# Reading the interface between a nanobody and RsfS

The starting design is a 119-residue nanobody modelled against ribosomal silencing factor RsfS from Pasteurellaceae. Its leucine-rich CDR2 lies across the target's strands, while CDR3 reaches a nearby loop and helix.

Target sequence: MRERNVEQNLVEFLTKTLDDLKAQDILAIDVKGKSSITDTMILATGTSSRHVASTAERLITEAKQAGFEVFGDEGKAVADWIVVDFGQAIVHLLQSDSREMYQLEKLWA

Starting nanobody: EVQLVESGGGVVQPGGSLRLSCAASGFTLDKYIMSWVRQAPGKGPEWVSSILLGDLLILYADSVKGRFTISRDNSKNTLYLQMNSLRPEDTALYYCAKEAPPRVPSEYSSQGTLVTVSS

Modelled complex:
Amino acid sequence: MRERNVEQNLVEFLTKTLDDLKAQDILAIDVKGKSSITDTMILATGTSSRHVASTAERLITEAKQAGFEVFGDEGKAVADWIVVDFGQAIVHLLQSDSREMYQLEKLWA
Amino acid sequence: EVQLVESGGGVVQPGGSLRLSCAASGFTLDKYIMSWVRQAPGKGPEWVSSILLGDLLILYADSVKGRFTISRDNSKNTLYLQMNSLRPEDTALYYCAKEAPPRVPSEYSSQGTLVTVSS
Repeated sequence: MRERNVEQNLVEFLTKTLDDLKAQDILAIDVKGKSSITDTMILATGTSSRHVASTAERLITEAKQAGFEVFGDEGKAVADWIVVDFGQAIVHLLQSDSREMYQLEKLWA
Repeated sequence: EVQLVESGGGVVQPGGSLRLSCAASGFTLDKYIMSWVRQAPGKGPEWVSSILLGDLLILYADSVKGRFTISRDNSKNTLYLQMNSLRPEDTALYYCAKEAPPRVPSEYSSQGTLVTVSS
């Protein structure tokens, strides 16, 4: 197991877990060379503020149980956009209206 | 009561610099997404920059990238915008916003501070 495999395992784990939690439009963006703070931005859509919030909480819990470190999260108060920092990947979980309005993927295009 | 008070605006020539401050009270600034938004005369609000995940994730509008720097000092509960290489099109009322998303301006945060860039 090499460090490259650890990043791939994290991104695969996060993507699979988001899918299992019924998040939609899951997109992983390679931001090496575009961002100094992480390697991958993962965008995912929830169907409501409640779904976004519960998905973020479950994702954090399951990641910790799987042995991944969670460095922080923000946005739970409004829950139209929650960001979770896993180190080598950052997850952006958005309600569908917010996903279309904010178009975060364009920031790293 | 949540309050945001901007300062540091003024009149400056093109190529000049200004540092805007946004003093927050009623909440702990570093626990929220914070943004700078500007509104030029006769135009709608324009998102400028956001800072979140402590100071780890920083986002800029393309129009200001490389010229403006957002930061915050949690010991003073204050958000900053360092503006360098100012241009006439940067003339606007600048205000900070609590939990304002990037690319979409928020209203109702504060009175703002006026920046005028002219010869």

Numbering runs sequentially along each chain, with no antibody scheme. The binder's I33, L52 and L59 gather around target W81, its L56 and L57 rest on target I37, and the backbone of its L53 and G54 hydrogen-bonds to target E74.

Each round mutates the binder and ranks the variant against the reference, the best design so far. All structures and outcomes here come from computation, and none has been measured.

## The target's helix and strands

Would D30K with P101M help or hurt the interaction? Help, and greatly, the prediction says. Binder position 30 still only grazes target E74, and methionine takes over proline's contact with target Y102. Meanwhile, binder E99 gains hydrogen bonds to the backbone of target G75 and V78. Removing proline may let CDR3 settle, though neither mutation is tested alone. Both carry forward into the new reference.

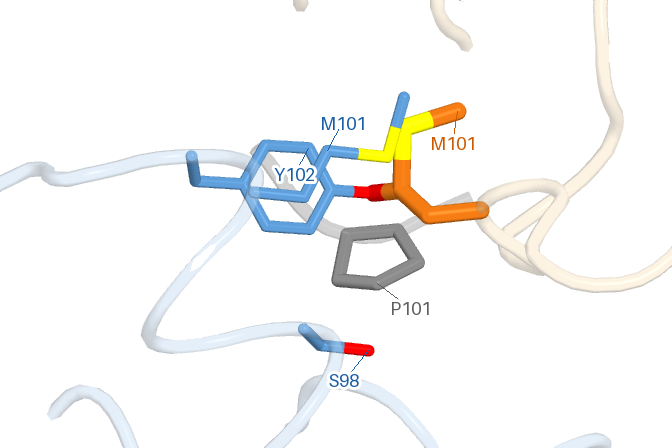
P101M near target S98, M101 and Y102, with the old binder laid onto the new pose: old side chain gray, new one orange, target blue. Dashes in these pictures mark polar contacts in a single prediction; the text counts only contacts that most of the models share.

Would the I33V, L52F and M101F variant bind less well than the reference? Yes, predicted binding is far weaker. Binder I33 and L52 cover target W81 and V83 in the reference, but the variant has no reliable placement. Shrinking one while enlarging the other may spoil their fit.

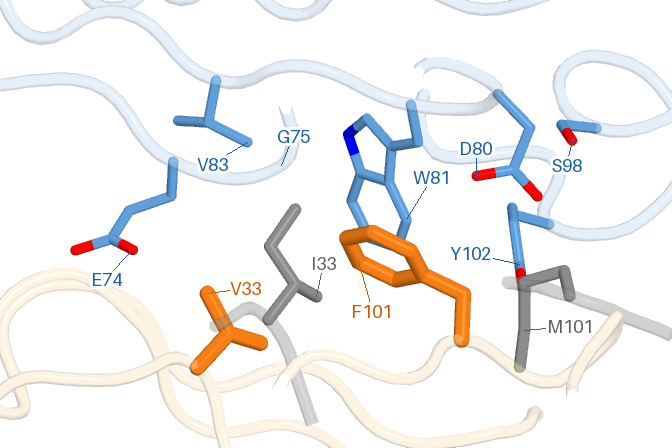
M101F and I33V with target W81, V83 and Y102.

## The I37 loop and the surface around W81

Is complex formation favoured or disfavoured by L56S with L57W? Strongly disfavoured in the model, which finds no convincing pose. Both leucines lie against target I37. Serine offers little nonpolar surface in exchange, and tryptophan may be too bulky.

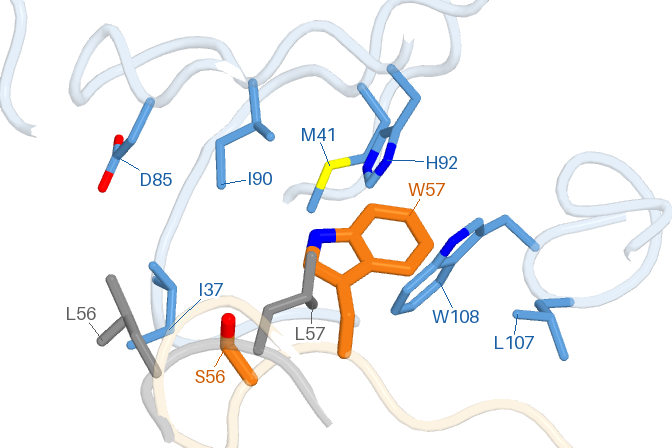
L57W and L56S with target I37, M41 and H92.

Would you expect S35R with L56I to loosen the binder's hold? Yes, the predicted hold loosens sharply, and the pose becomes uncertain. Binder S35 only brushes target Y102, but may lack room for arginine. Isoleucine also changes the shape presented to target I37.

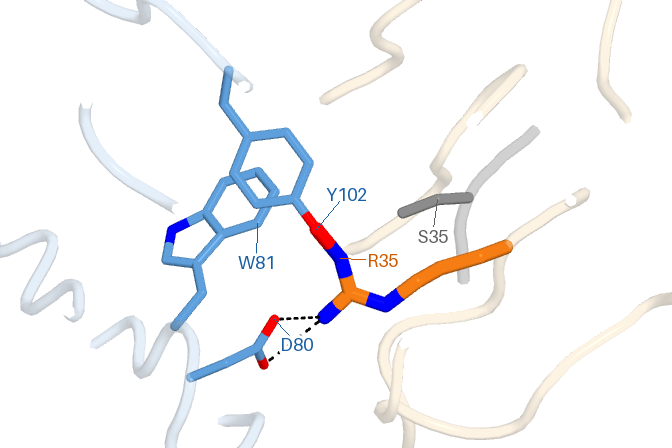
S35R with target D80, W81 and Y102.

Would G54D with L57I help or hurt? They are predicted to hurt badly, leaving no trustworthy pose. The backbone of binder G54 bonds to target E74, so aspartate there could bring like charges together. The change beside target I37 may contribute too.

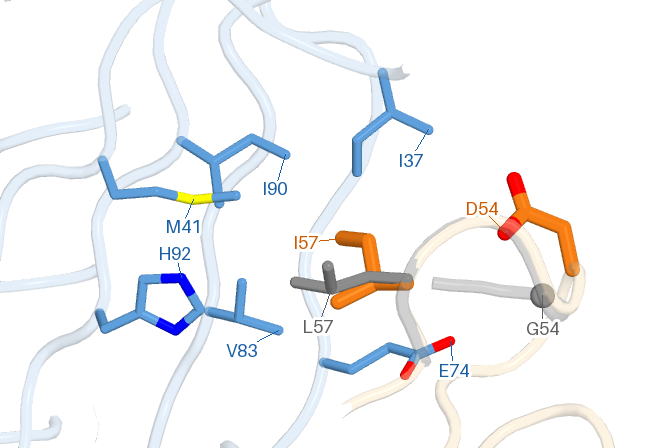
L57I and G54D, overlaid on the reference pose, with target I37 and E74.

Would the L52H and R103N variant bind less well? Yes, much less well by prediction, and its position is unresolved. Binder R103 has no steady partner in this reference, so suspicion falls on placing a polar histidine against target W81 and V83.

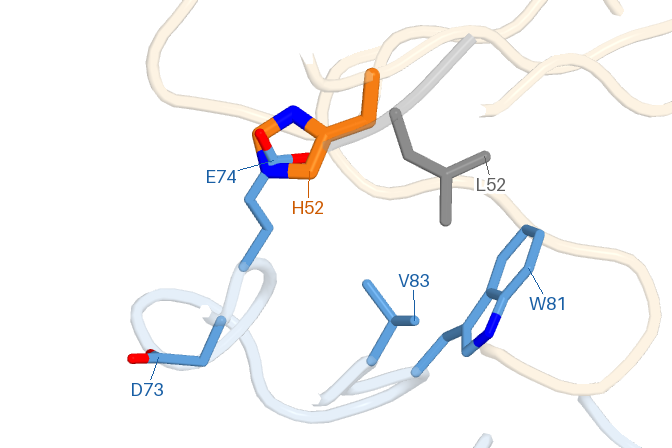
L52H, overlaid on the reference pose, with target W81 and V83.

Do S50I, L57Y and P102V favour or disfavour the complex? They heavily disfavour it in the model. The original residues touch target W81, I37 and M101, respectively. Larger replacements may crowd those contacts, but there is no dependable structure to check.

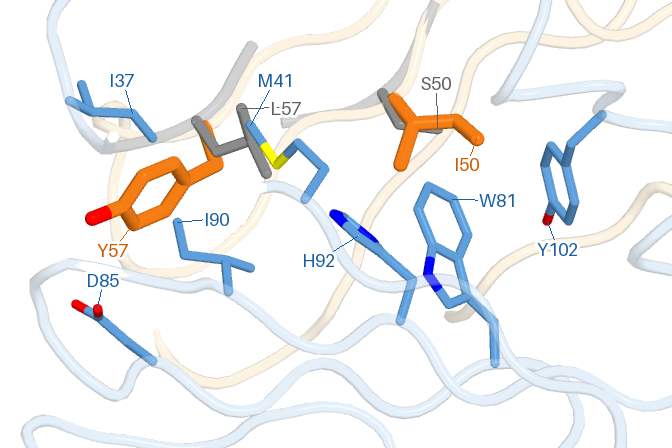
L57Y and S50I, overlaid on the reference pose, with target I37 and W81.

## The G75 loop and neighbouring strands

Should S35M with E99Y loosen the hold? Yes, the computed hold is far looser, with no clear pose. Tyrosine lacks the carboxylate with which binder E99 can accept backbone hydrogen bonds from target G75 and V78. Methionine, like arginine earlier, may overfill position 35.

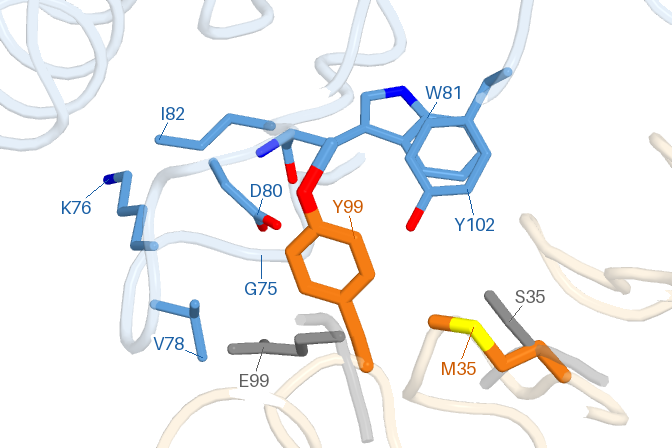
E99Y and S35M with target G75, V78 and W81.

Would I33Y, L52Y and M101Y help or hurt? Hurt severely, according to the prediction, which cannot place the variant reliably. Aromatic rings at binder positions 33 and 52 may not fit where isoleucine and leucine share target W81 and V83.

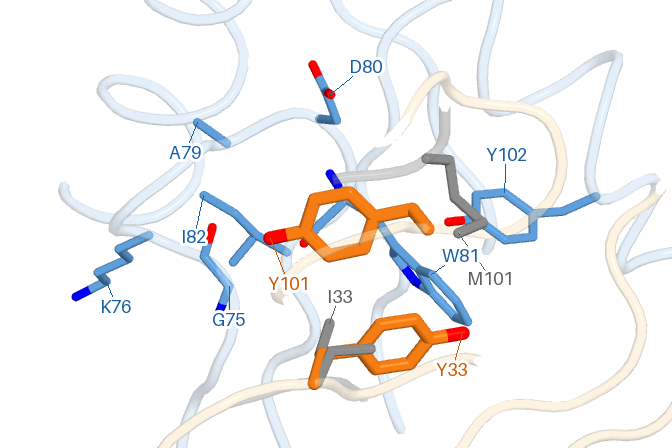
I33Y and M101Y, overlaid on the reference pose, with target G75, W81 and Y102.

Would the I33E, L52M and R103G variant bind less well? Yes, modelled binding drops steeply, and the pose is in doubt. I33E is a plausible cause, since it puts a negative charge where isoleucine touches the target's hydrophobic W81 and V83 and acidic E74.

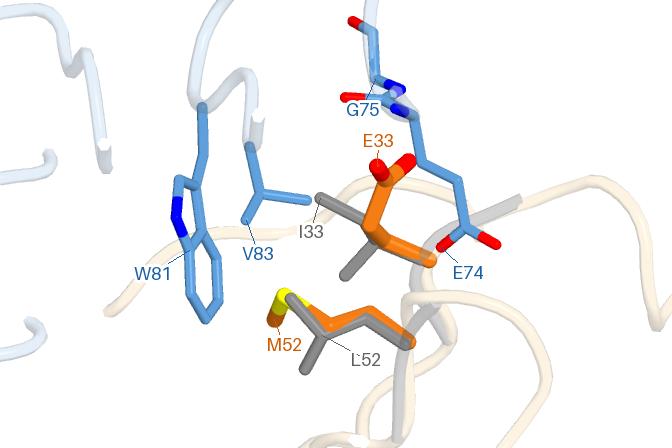
I33E and L52M, overlaid on the reference pose, with target E74, W81 and V83.

Is the complex favoured or disfavoured by L52N with M101G? Greatly disfavoured, the model suggests, and no firm arrangement emerges. Asparagine is a polar substitute for the leucine on target W81 and V83, and glycine leaves no side chain for target Y102. Either could explain the loss.

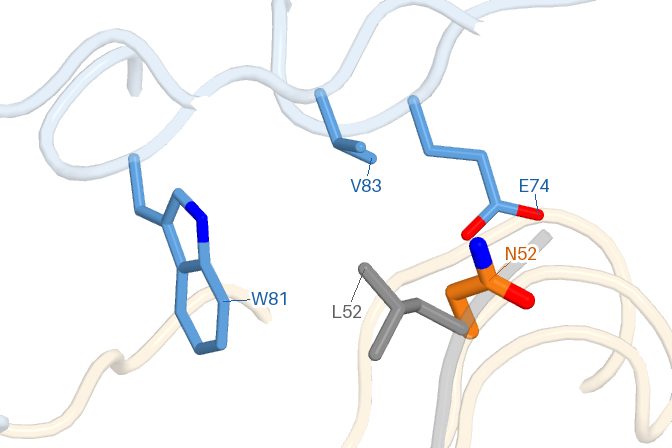
L52N, overlaid on the reference pose, with target E74, W81 and V83.

## Along the binder's CDR2 and CDR3

Would you expect L57F with R103K to loosen the hold? Yes, it is predicted to loosen. Phenylalanine keeps target I37 and also reaches target M41, H92, L107 and W108, while lysine forms a salt bridge with target D97. However, binder G54 loses its backbone hydrogen bond to target E74. The added contacts may come at the price of displacing CDR2.

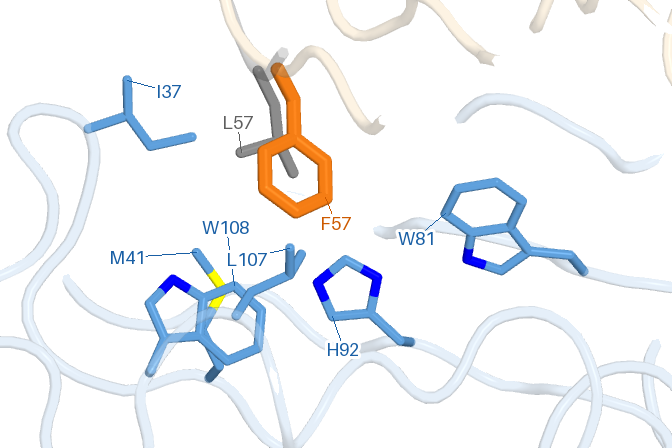
L57F with target I37, M41, H92, L107 and W108.

Would S50Y, L53M and G54D help or hurt? The computed answer is that they hurt a great deal, with no credible pose. Tyrosine may crowd target W81, methionine replaces a leucine nestled against target V83 and I90, and aspartate again risks repelling target E74.

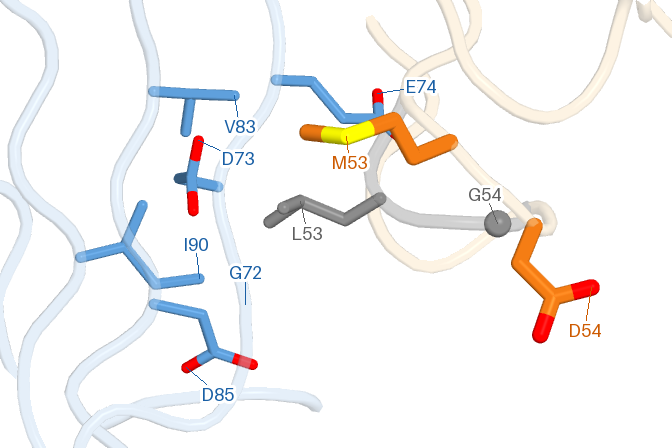
L53M and G54D, overlaid on the reference pose, with target E74, V83 and I90.

Would the L53R, E99M and M101Y variant bind less well? Yes, far less well in the prediction, and its contacts cannot be trusted. Arginine brings charge to leucine's place on target V83 and I90, while methionine is poorly suited to replace glutamate's hydrogen bonds with the target's G75 and V78.

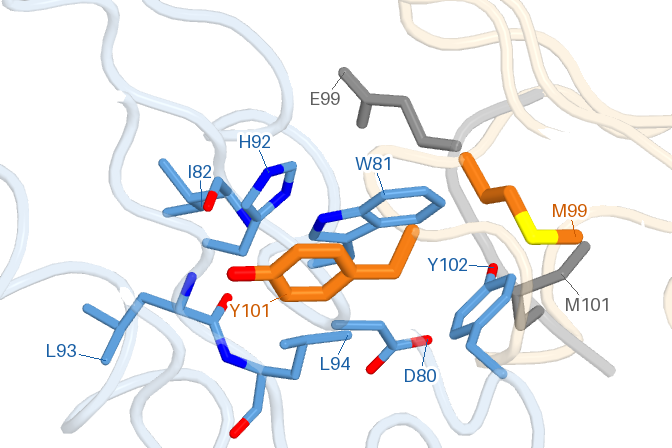
M101Y and E99M, overlaid on the reference pose, with target D80, W81 and Y102.

Is complex formation favoured or disfavoured by Y32L with R103G? Strongly disfavoured in the model, with placement uncertain. Binder Y32 only skims target E74 and A77, and binder R103 has no lasting contact, so the contacts do not explain this result.

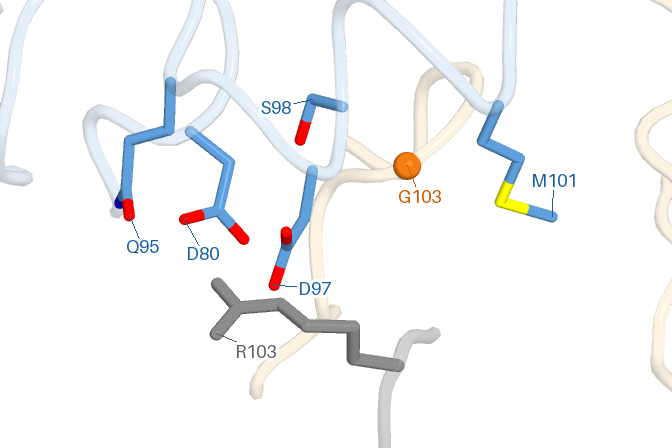
R103G, overlaid on the reference pose, with target D80 and D97.

Would you expect L52M, L56Y and M101Y to loosen the hold? No, they are predicted to tighten it. Binder M52 keeps target W81 and V83. Binder Y56 still leans on target I37 and adds a hydrogen bond to its backbone, something leucine's side chain cannot do. Binder Y101 covers target M101 as well as Y102, and binder L53 trades target D85 for D73.

No mutation earns the credit alone, and all three carry forward into the new reference. L52M and M101Y also appear in earlier losing variants, a reminder that a poor combination does not condemn each member.

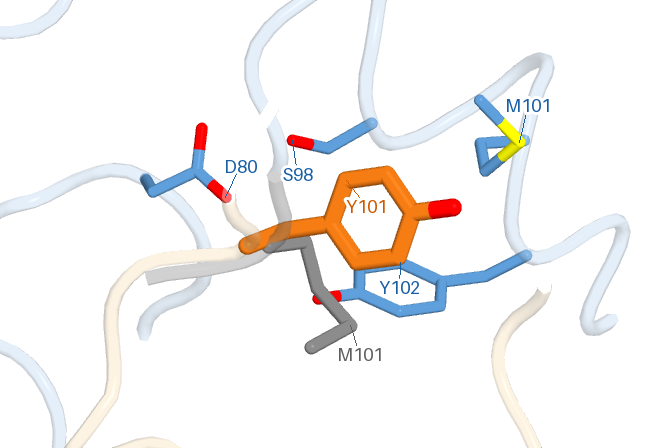
M101Y with target D80, S98, M101 and Y102.

## Around the target's D80 and Y102

Would Y32N, Y101G and E107P help or hurt? Hurt, by prediction. Glycine gives up tyrosine's packing against target M101 and Y102 and merely grazes target D80 and S98, while binder I33 loses target G75. The missing ring seems the likeliest cause, since binder positions 32 and 107 make little or no contact before or after.

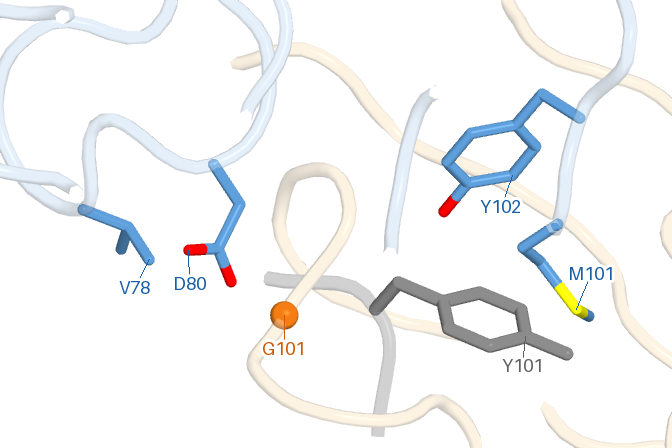
Y101G with target D80, M101 and Y102.

Would the G54A and A100R variant bind less well? Yes, expected binding is much weaker, with no settled pose. Binder G54 may need glycine's backbone freedom to bond with target E74. Arginine may also be too large where alanine lightly touches target V78 and D80.

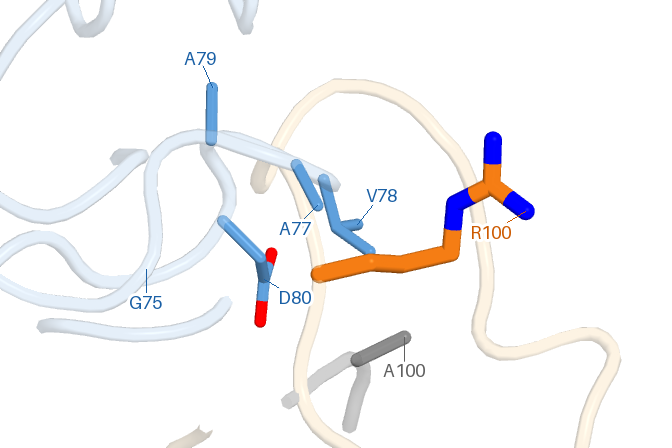
A100R, overlaid on the reference pose, with target V78 and D80.

Do L57F, Y101S and R103D favour or disfavour the complex? They strongly disfavour it in the prediction. In this reference, binder R103 forms salt bridges with target D80 and D97, which aspartate loses and may turn into repulsion. Serine swaps tyrosine's packing for a backbone hydrogen bond to target Y102. Phenylalanine again reaches further, but binder Y56 loses its hydrogen bond to target I37. New packing by binder L53 and P102 evidently does not compensate.

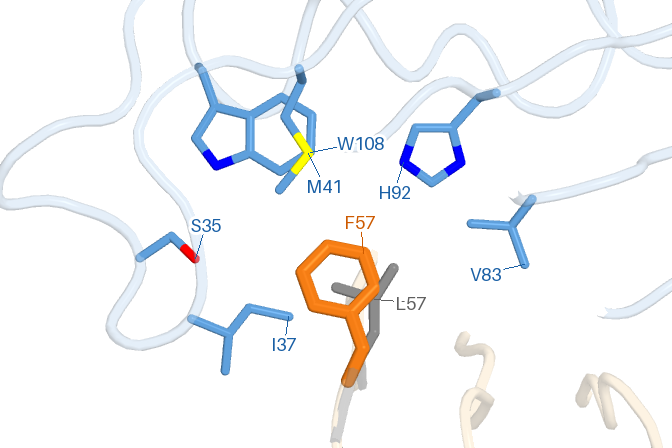
L57F with target I37, M41, H92 and W108.

## The whole interface

The best design of the series comes from round 16. It carries D30K, L52M, L56Y and P101Y relative to the start and ranks far above it, although confidence in its predicted interface is only moderate.

Final nanobody: EVQLVESGGGVVQPGGSLRLSCAASGFTLKKYIMSWVRQAPGKGPEWVSSIMLGDYLILYADSVKGRFTISRDNSKNTLYLQMNSLRPEDTALYYCAKEAYPRVPSEYSSQGTLVTVSS

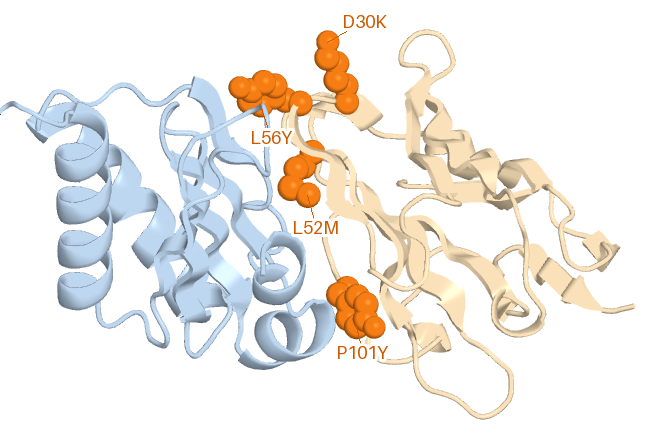
The final complex, with the target pale blue, the binder pale orange and side chains that differ from the start as orange spheres.

The predictions favour a hydrophobic centre over the target's W81 and V83 patch, built from binder I33, M52, L53 and L59, with a small S50 alongside. They also favour keeping glycine at binder position 54 and the CDR2 backbone hydrogen bonds to target E74.

Around that centre, binder Y56 offers target I37 both packing and a hydrogen bond, supported by binder L57. The binder's aromatic W47 and Y101 cover the helical surface around target Y102, its E99 lies against target G75 and V78, and its positive R103 pairs with target D80 and D97.

Because every round combines mutations, the cautions are inferences. The predictions argue against polar or aromatic replacements at binder positions 33 and 52, extra bulk at 35, 50, 54 and 57, a tiny residue at 101, and negative charge at 103. They favour added contact when the backbone hydrogen bonds to target E74 and the I37 loop stay intact.